Engineer: The target is uL18, a protein of the bacterial large ribosomal subunit.
Target sequence: MSTRLIKKNRSKKKLDYDQHVVVVYRSNKNIVAQLIEPKTKKTLATANSYQEKGTKIERSTKVGLKMADIIKKKKITKVLFDRNGYLYHGRVKALAESIRENNVNI
Starting nanobody: QVQLQESGGGLVQAGGSLRLSCAASGNLDDLILMGWYRQAPGKEREFVAGIMLLDGPSYADSVKGRFTISRDNAKNTVYLQMNSLKPEDTAVYYCAVILIDRGGPRDIYEYWGQGTQVTVSS

In silico complex, binder last:
């Protein structure tokens, strides 16, 4: 089992509790965030970078902004961030910090 | 695996219309986005239009009001109706399908078509 897969499984276990979760998925050029309902594990919303312009970091910040707006519109006050085994830096960090800076408790 | 087949490109005079289609085969249960990008000679590939599974359509500013994206879920096909075409719309148009595998390796999967040429003469 690869090191990232082990980290992915560990991250998932930490966030399996009764909380809304923002999970991130990253490709070489793009990033996706999904809002997951607790208990049901249903995807409530998705924000992605495929339609955004700018640097990879700028596009990741825009994904975070879109996700924050969705979370606030759904009246959700706190979410847990699932790094999905990625290190907390670069695009992943930019996305999460954008959510926090837009008044979501993450 | 997902396979994409694009069609509908061609040559058209400015002001004309074309309809692109992209049929996707394979398992699309984890689909998050179906859409279109384009690449003109000497330029980078740019987003044109897309449909997210949980949201409605989205468009690049340059095509809003002229292009309409739609999806036939039964056929797993996305369409791009292109009206009021301009020479600036000349490009190779690529279909894109993006999946998230939440249950398995929790990865993103990106599939691209081979591209279809759209040429708008003045």
């Amino acid at each position: 089992m690869s090191t990232r897969l082990i980290k992915k499984n560990r991250s998932k276990k930490k966030l399996d509790y009764d909380q809304h979760v923002v999970v991130v998925y990253r490709s070489n050029k793009n990033i996706v965030a999904q809002l997951i309902e607790p208990k049901t594990k249903k995807t409530l919303a998705t924000a992605n970078s495929y339609q955004e312009k700018g640097t990879k970091i700028e596009r990741s910040t825009k994904v975070g902004l879109k996700m924050a707006d969705i979370i606030k519109k759904k009246k959700i006050t706190k979410v847990l961030f699932d790094r999905n085994g990625y290190l907390y830096h670069g695009r992943v960090k930019a996305l999460a910090e954008s959510i926090r800076e837009n008044n979501v408790n993450i | 695996q997902v396979q994409l087949q694009e069609s509908g490109g061609g040559l058209v005079q400015a002001g004309g219309s074309l309809r692109l289609s992209c049929a996707a085969s394979g398992n699309l249960d984890d689909l998050i986005l179906m859409g279109w990008y384009r690449q003109a000679p000497g330029k980078e590939r740019e987003f044109v239009a897309g449909i997210m599974l949980l949201d409605g359509p989205s468009y690049a500013d340059s095509v809003k009001g002229r292009f309409t994206i739609s999806r036939d879920n039964a056929k797993n096909t996305v369409y791009l109706q292109m009206n009021s075409l301009k020479p600036e719309d000349t490009a190779v148009y690529y279909c894109a399908v993006i999946l998230i595998d939440r249950g398995g390796p929790r990865d993103i999967y990106e599939y691209w078509g081979q591209g279809t040429q759209v040429t708008v003469s003045s």
Every structure and binding effect discussed here is a computer prediction, not a laboratory measurement. Residues are numbered straight along each chain. The first mutant changes leucine 54 to asparagine, arginine 102 to isoleucine and arginine 106 to tyrosine. What happens?

Analyst: In the starting nanobody, Leu54 in CDR2 packs on target Thr43 and Ala45. Arg102 in CDR3 hydrogen-bonds to target Thr43 and the backbone of Lys41. Arg106, also in CDR3, forms a salt bridge with target Asp82 and hydrogen bonds with Lys8 and Asn84. The mutant is predicted to be strongly damaging, so the start remains the best design so far. Asn54 and Ile102 make only glancing contacts, Tyr106 makes no lasting one, and the whole pose shifts. Losing the positive charge opposite Asp82 probably contributes.

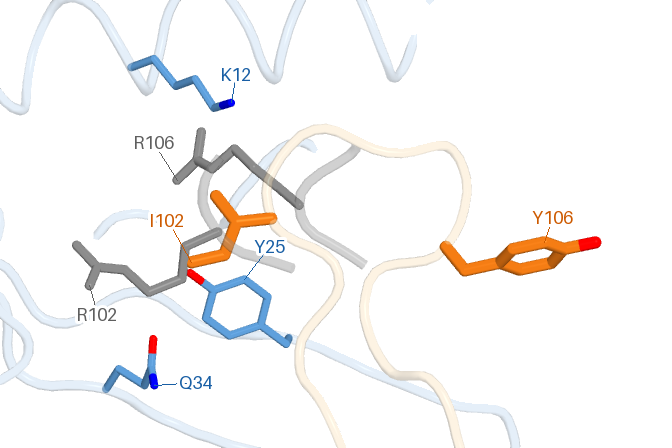
Arginine 106 to tyrosine and arginine 102 to isoleucine, with the old binder laid onto the new pose: old side chains gray, new ones orange, and target Lys12, Tyr25 and Gln34 blue. Only one of the repeated predictions is pictured each time, with dashes for its possible hydrogen bonds; some don't hold up in repeat predictions, and the text doesn't count them.

Engineer: Next, leucine 54 to phenylalanine, serine 58 to leucine and isoleucine 100 to threonine.

Analyst: Leu54 has the contacts just described. Ser58 in CDR2 hydrogen-bonds to target Gln51, and Ile100 in CDR3 packs on Tyr25, Val32 and Gln34, on the target's strands. This mutant scores far below the best design so far, which stays the start. Phe54 adds contact with target Leu44, but Leu58 merely packs on Gln51, and Thr100 keeps only Tyr25. A likely reason is that threonine, smaller and more polar, fills the greasy spot at 100 poorly.

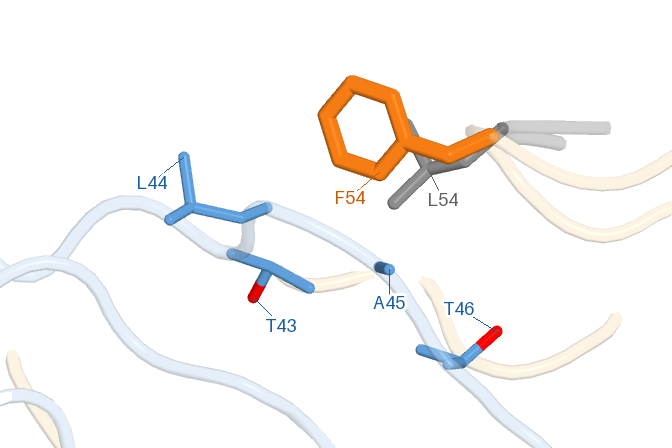
Leucine 54 to phenylalanine beside target Thr43, Leu44, Ala45 and Thr46.

Engineer: Now leucine 54 to phenylalanine again, but with arginine 102 to lysine and aspartate 107 to glutamate.

Analyst: Asp107, in CDR3, starts with salt bridges to target Arg4 and Lys8; Leu54 and Arg102 are as before. Here the mutant is predicted to be advantageous, and it becomes the best design so far. Phe54 packs on target Thr43, Leu44, Ala45 and Thr46. Lys102 keeps the bond to Thr43 but not the one to Lys41, while Glu107 keeps both salt bridges. The broader aromatic surface at 54 may help, though the replacements came together and none can be credited alone.

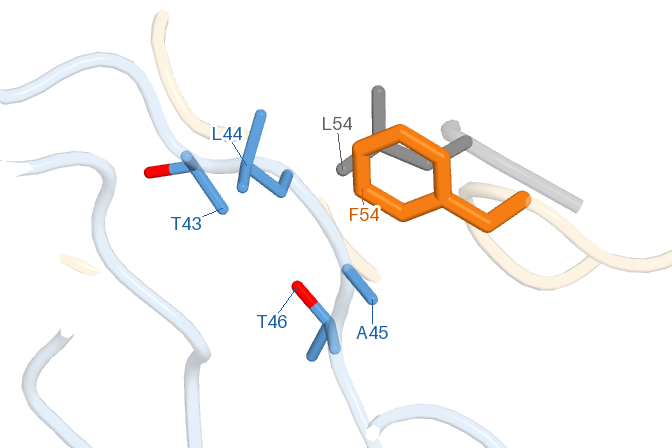
Leucine 54 to phenylalanine beside target Thr43, Leu44, Ala45 and Thr46, in the mutant that also changes 102 and 107.

Engineer: From that design, take lysine 102 to threonine, arginine 106 to aspartate and isoleucine 108 to valine.

Analyst: Lys102 bonds to target Thr43, and Arg106 holds Asp82, Lys8 and Asn84. Ile108, in CDR3, packs on target Tyr25, Arg26 and Val32. The three replacements together are predicted to weaken binding greatly, and the best design so far is unchanged. The model finds no reliable placement for the mutant, so there are no new contacts to read. Putting a negative charge at 106, where the old residue faced target Asp82, would be expected to repel.

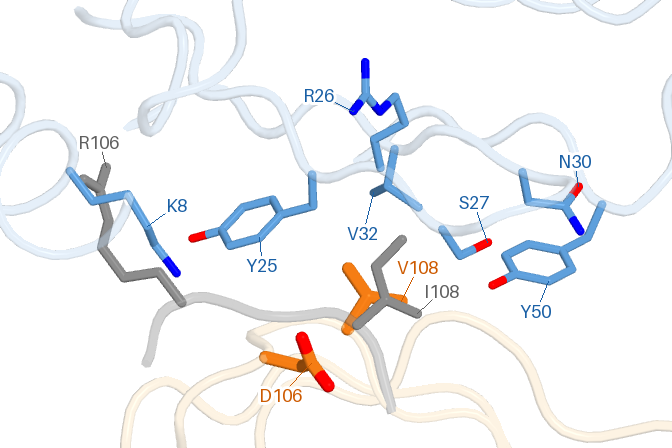
Arginine 106 to aspartate and isoleucine 108 to valine, laid onto the earlier design's pose, near target Lys8, Tyr25, Arg26, Val32 and Tyr50.

Engineer: How about leucine 33 to glutamate, phenylalanine 54 to tyrosine and proline 105 to tyrosine?

Analyst: Leu33 in CDR1 packs on target Tyr50, Phe54 covers the Thr43 to Thr46 stretch, and Pro105 in CDR3 makes a backbone hydrogen bond to target Lys8. The mutant scores below the best design so far, which is kept. Tyr105 retains its backbone bond and adds packing on target Leu5. Tyr54, however, loses Leu44, and Glu33 only grazes Asn48 and Tyr50. A charged side chain is probably a poor substitute for a greasy one against Tyr50.

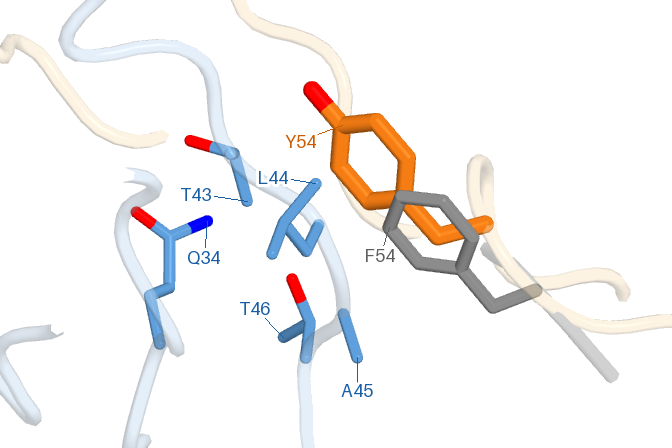
Phenylalanine 54 to tyrosine beside target Gln34, Thr43, Leu44, Ala45 and Thr46.

Engineer: Then phenylalanine 54 to leucine, isoleucine 100 to valine and isoleucine 108 to tyrosine.

Analyst: All three old residues are packing residues: Phe54 on target Thr43 to Thr46, Ile100 on Tyr25, Val32 and Gln34, and Ile108 on Tyr25, Arg26 and Val32. Binding is predicted to weaken severely, so this mutant is dropped. Its pose is too uncertain to supply contacts. Perhaps the bulkier tyrosine does not fit where Ile108 sat, but the prediction cannot separate the three.

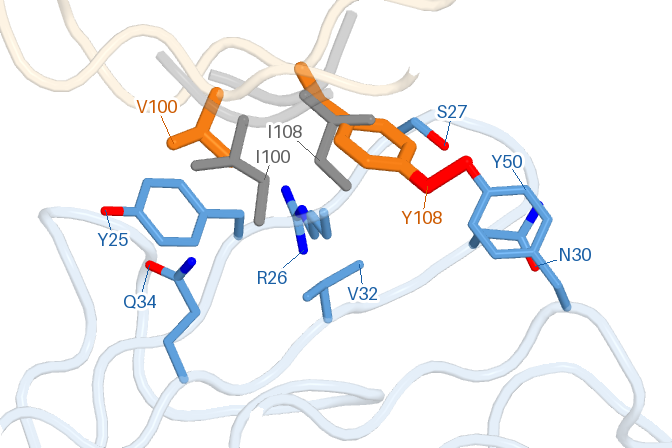
Isoleucine 108 to tyrosine and isoleucine 100 to valine near target Tyr25, Arg26, Val32, Gln34 and Tyr50.

Engineer: What of isoleucine 32 to tyrosine, lysine 102 to leucine and isoleucine 108 to histidine?

Analyst: Ile32 in CDR1 packs on target Val32 and Thr46, Lys102 bonds to Thr43, and Ile108 packs as before. Far below the best design so far is where this mutant scores, and that design stands. Again no trustworthy pose emerges. Histidine is more polar than isoleucine, which plausibly suits the greasy contact at 108 badly.

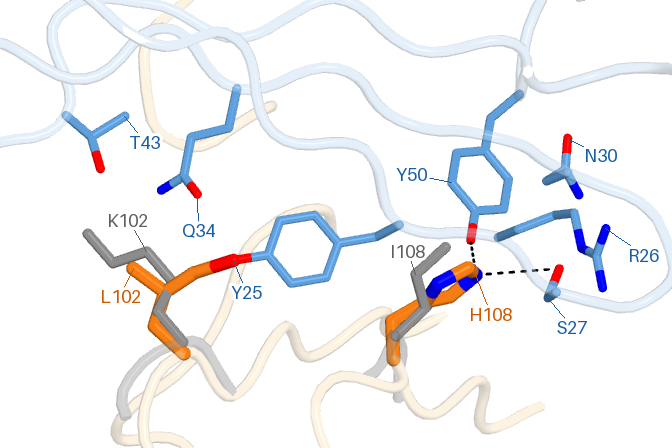
Isoleucine 108 to histidine and lysine 102 to leucine near target Tyr25, Arg26, Gln34, Thr43 and Tyr50.

Engineer: Try isoleucine 32 to valine, phenylalanine 54 to tyrosine and arginine 106 to tyrosine.

Analyst: Ile32 touches target Val32 and Thr46, Phe54 packs along Thr43 to Thr46, and Arg106 makes its salt bridge with Asp82. The combination is predicted to be damaging and is not carried forward. Val32 of the nanobody keeps its contacts and adds target Asn48; Tyr54 gains a hydrogen bond to the backbone of Thr43 but loses Thr46. Tyr106 keeps backbone bonds to Lys8 and Asn84, yet the salt bridge is gone, which is the likeliest cost.

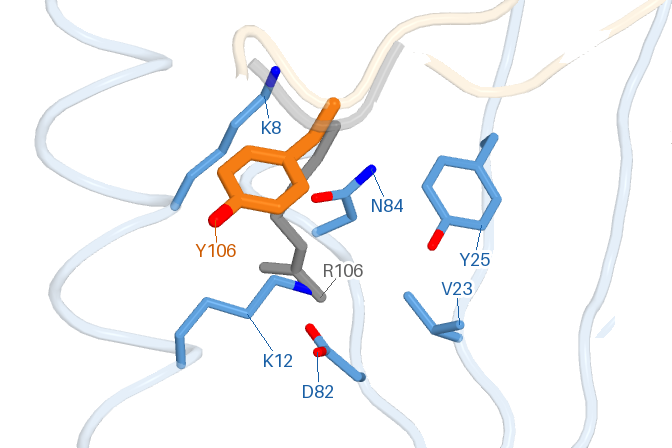
Arginine 106 to tyrosine near target Lys8, Lys12, Tyr25, Asp82 and Asn84.

Engineer: And leucine 33 to isoleucine, isoleucine 98 to threonine and isoleucine 108 to proline?

Analyst: Leu33 and Ile98, the latter in CDR3, both pack on target Tyr50, while Ile108 covers Tyr25, Arg26 and Val32. This mutant is predicted to be heavily damaging; the best design so far holds. No dependable pose is available. Proline's rigidity may disturb the CDR3 loop, though that is only an inference.

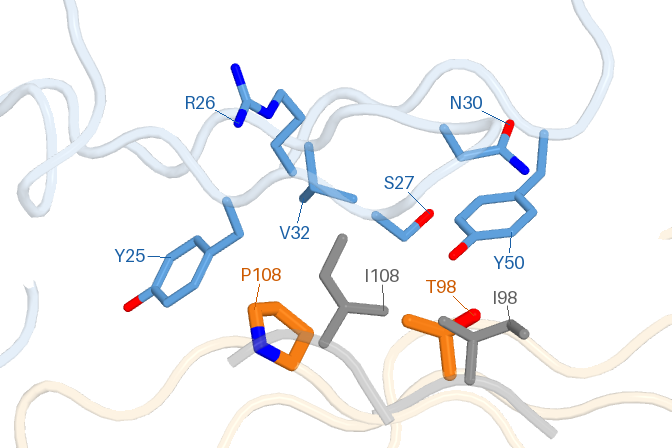
Isoleucine 108 to proline and isoleucine 98 to threonine, laid onto the earlier design's pose, near target Tyr25, Arg26, Val32 and Tyr50.

Engineer: Consider leucine 33 to arginine, isoleucine 100 to valine and glutamate 107 to isoleucine.

Analyst: Leu33 packs on target Tyr50, Ile100 on Tyr25, Val32 and Gln34, and Glu107 pairs with Arg4 and Lys8. The predicted loss is large, and the mutant is set aside. The model cannot place it with confidence. It does remove a negative charge that faced two positive target residues, a likely part of the problem.

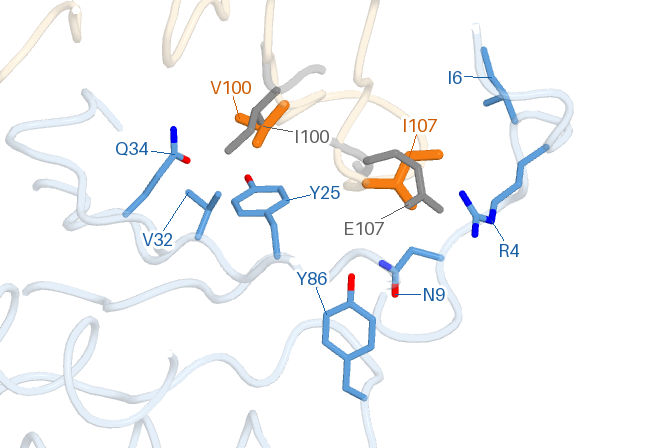
Isoleucine 100 to valine and glutamate 107 to isoleucine near target Arg4, Tyr25, Val32, Gln34 and Tyr86.

Engineer: Next come serine 58 to threonine, lysine 102 to leucine and isoleucine 108 to leucine.

Analyst: Ser58 bonds to target Gln51, Lys102 to Thr43, and Ile108 packs on Tyr25, Arg26 and Val32. The mutant scores below the best design so far, which remains in place. Leu108 keeps all three contacts, but Thr58 only packs on Gln51 and Leu102 brushes its neighbors weakly. The lost hydrogen bonds offer a plausible explanation.

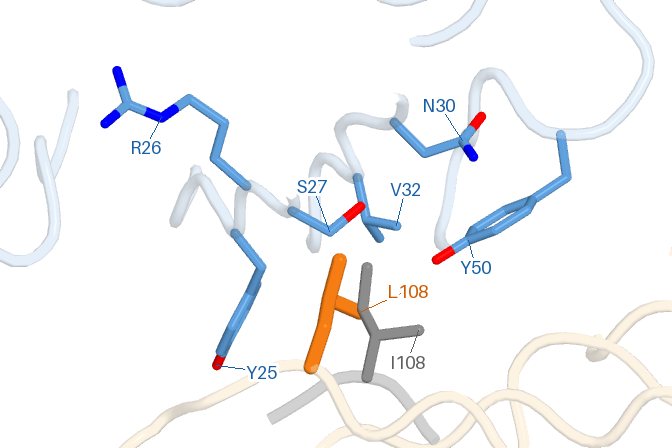
Isoleucine 108 to leucine near target Tyr25, Arg26, Val32 and Tyr50.

Engineer: Phenylalanine 54 to leucine, isoleucine 100 to phenylalanine and arginine 106 to phenylalanine?

Analyst: Phe54 packs on target Thr43 to Thr46, Ile100 on Tyr25, Val32 and Gln34, and Arg106 holds Asp82. Binding is predicted to drop sharply, so nothing carries forward. There is no reliable pose. Phenylalanine cannot replace arginine's charge opposite Asp82, which probably matters here.

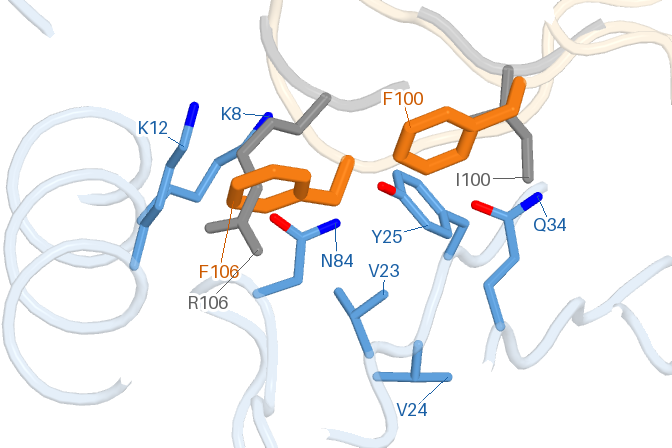
Arginine 106 to phenylalanine and isoleucine 100 to phenylalanine, laid onto the earlier design's pose, near target Lys8, Lys12, Tyr25, Gln34 and Asn84.

Engineer: Now isoleucine 32 to valine, isoleucine 100 to leucine and tyrosine 109 to leucine.

Analyst: Ile32 packs on target Val32 and Thr46, and Ile100 on Tyr25, Val32 and Gln34. Tyr109, in CDR3, has no lasting target contact. The mutant is predicted to strengthen binding and becomes the best design so far. The nanobody's Val32 trades Thr46 for Asn48, Leu100 preserves all its contacts, and Leu109 still touches nothing steadily. Asp30 gains a hydrogen bond to target Thr43, but other bonds disappear, so the contacts do not clearly explain the gain.

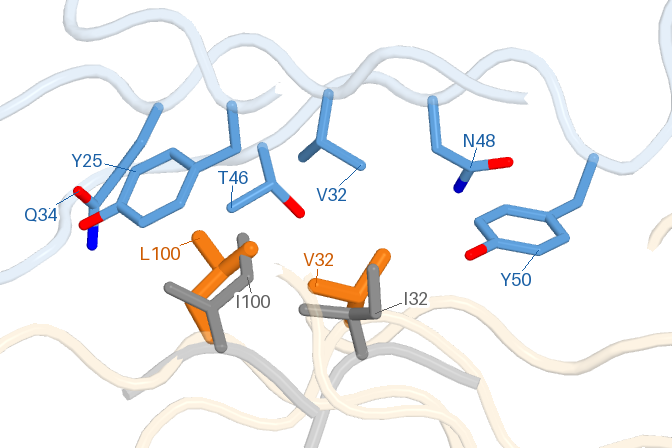
Isoleucine 100 to leucine and isoleucine 32 to valine near target Tyr25, Val32, Gln34, Thr46 and Asn48.

Engineer: On that design, valine 32 to leucine, methionine 52 to serine and arginine 106 to glutamine.

Analyst: The nanobody's Val32 packs on target Val32 and Asn48, Met52 in CDR2 packs on Gln51, and Arg106 pairs with Asp82 and contacts Asn84. Together the replacements are predicted to be damaging, and the best design so far survives. Leu32 loses Asn48, Ser52 barely reaches it, and Gln106 has no steady contact. Uncharged glutamine cannot form the salt bridge with Asp82, a probable weakness.

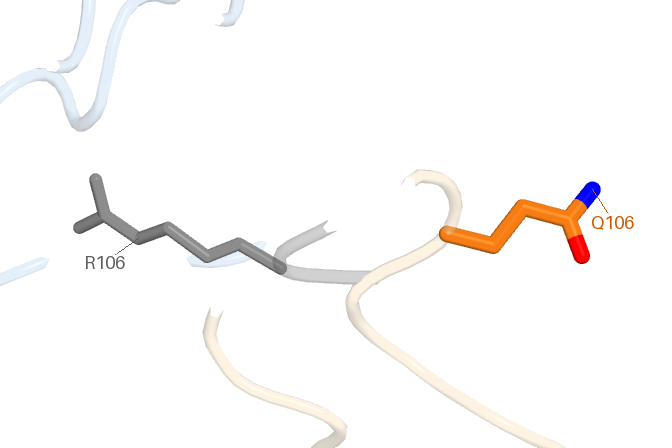
Arginine 106 to glutamine, with the old binder laid onto the new pose and no target residue close enough to be drawn.

Engineer: What about phenylalanine 54 to leucine, isoleucine 98 to leucine and leucine 100 to glycine?

Analyst: Phe54 now packs on target Thr43, Leu44 and Ala45, Ile98 on Tyr50, and Leu100 on Tyr25, Val32 and Gln34. The mutant lands far below the best design so far and is discarded. Its pose is unreliable, but glycine has no side chain to fill the space at 100, a likely contributor.

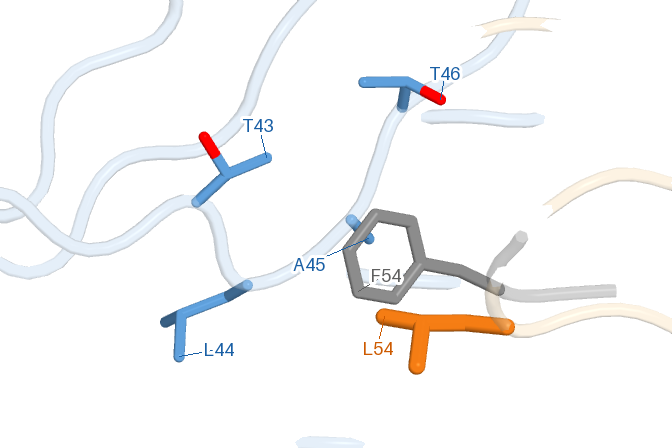
Phenylalanine 54 to leucine, laid onto the earlier design's pose, near target Thr43, Leu44, Ala45 and Thr46.

Engineer: Then lysine 102 to arginine, arginine 106 to leucine and isoleucine 108 to valine.

Analyst: Lys102 packs on target Gln34 in this design, Arg106 pairs with Asp82, and Ile108 packs on Tyr25, Arg26 and Val32. The result is predicted to be severely damaging, with no change to the best design so far. Arg102 regains bonds to Thr43 and the Lys41 backbone, and Leu106 packs on several residues, including Lys8 and Lys12. Val108 keeps only Tyr25. The missing salt bridge to Asp82 may outweigh the added packing.

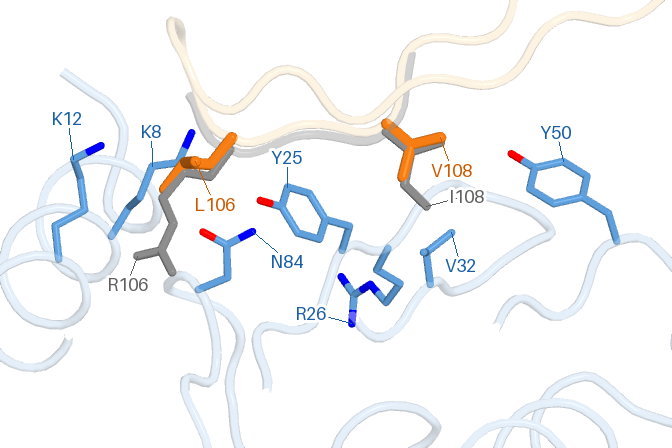
Arginine 106 to leucine and isoleucine 108 to valine, with the old binder laid onto the new pose, near target Lys8, Lys12, Tyr25, Arg26, Val32 and Asn84.

Engineer: And aspartate 55 to glutamate, lysine 102 to isoleucine and proline 105 to serine?

Analyst: Asp55 in CDR2 and Pro105 have no steady target contact in this design; Lys102 packs on target Gln34. This mutant scores above the best design so far and replaces it. Glu55 forms a salt bridge with target Lys66 and a hydrogen bond to the backbone of Asn48. Ile102 still packs on Gln34, and Ser105 makes a backbone hydrogen bond to Lys8. Glutamate's longer side chain may be what lets it engage Lys66, but the three effects are not separated.

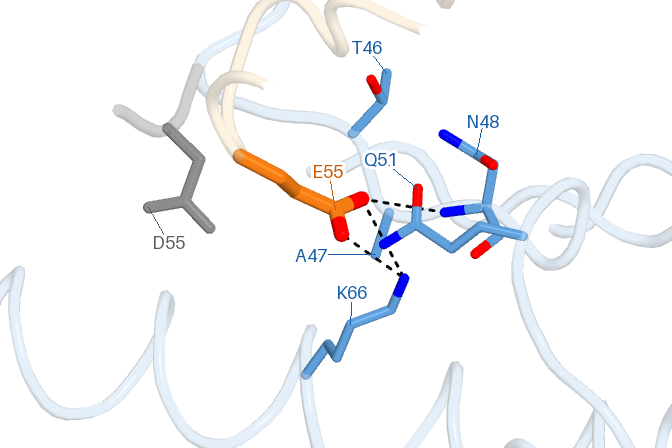
Aspartate 55 to glutamate near target Thr46, Ala47, Asn48, Gln51 and Lys66.

Engineer: Which design finishes on top?

Analyst: That last mutant is the overall best, predicted to be far better than the start.
Final nanobody: QVQLQESGGGLVQAGGSLRLSCAASGNLDDLVLMGWYRQAPGKEREFVAGIMLFEGPSYADSVKGRFTISRDNAKNTVYLQMNSLKPEDTAVYYCAVILLDIGGSREILEYWGQGTQVTVSS

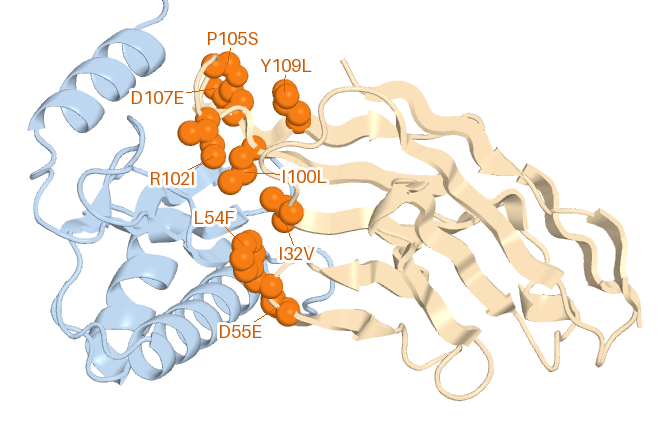
The whole final complex, with the target pale blue, the binder pale orange and the side chains that differ from the start shown as orange spheres.

Engineer: So what does this target want from a binder?

Analyst: The predictions favor charges matched to the target's own. Position 106 should stay arginine, facing Asp82: tyrosine, aspartate, phenylalanine, glutamine and leucine all appear only in losing mutants. Position 107 wants an acid for Arg4 and Lys8, and glutamate at 55 can reach Lys66.

Between those charges, the surface wants greasy side chains that fit. Isoleucine at 108 outlasts every replacement tried, even similar ones, and leucine or isoleucine suits 100 better than smaller or polar residues. Leu33 and Ile98 are best left against Tyr50, and phenylalanine at 54 is favored over leucine or tyrosine, although it also appears in one losing mutant. Valine at 32 is acceptable, with mixed results. Ser58 and Met52, both near Gln51, are also better left alone.

Position 102 stays unsettled, since isoleucine there features in both a losing and a winning mutant. What to avoid is losing the charge at 106 or 107, or putting polar or poorly fitting side chains into the greasy contacts. Because replacements always came in threes, these are leanings, not isolated effects.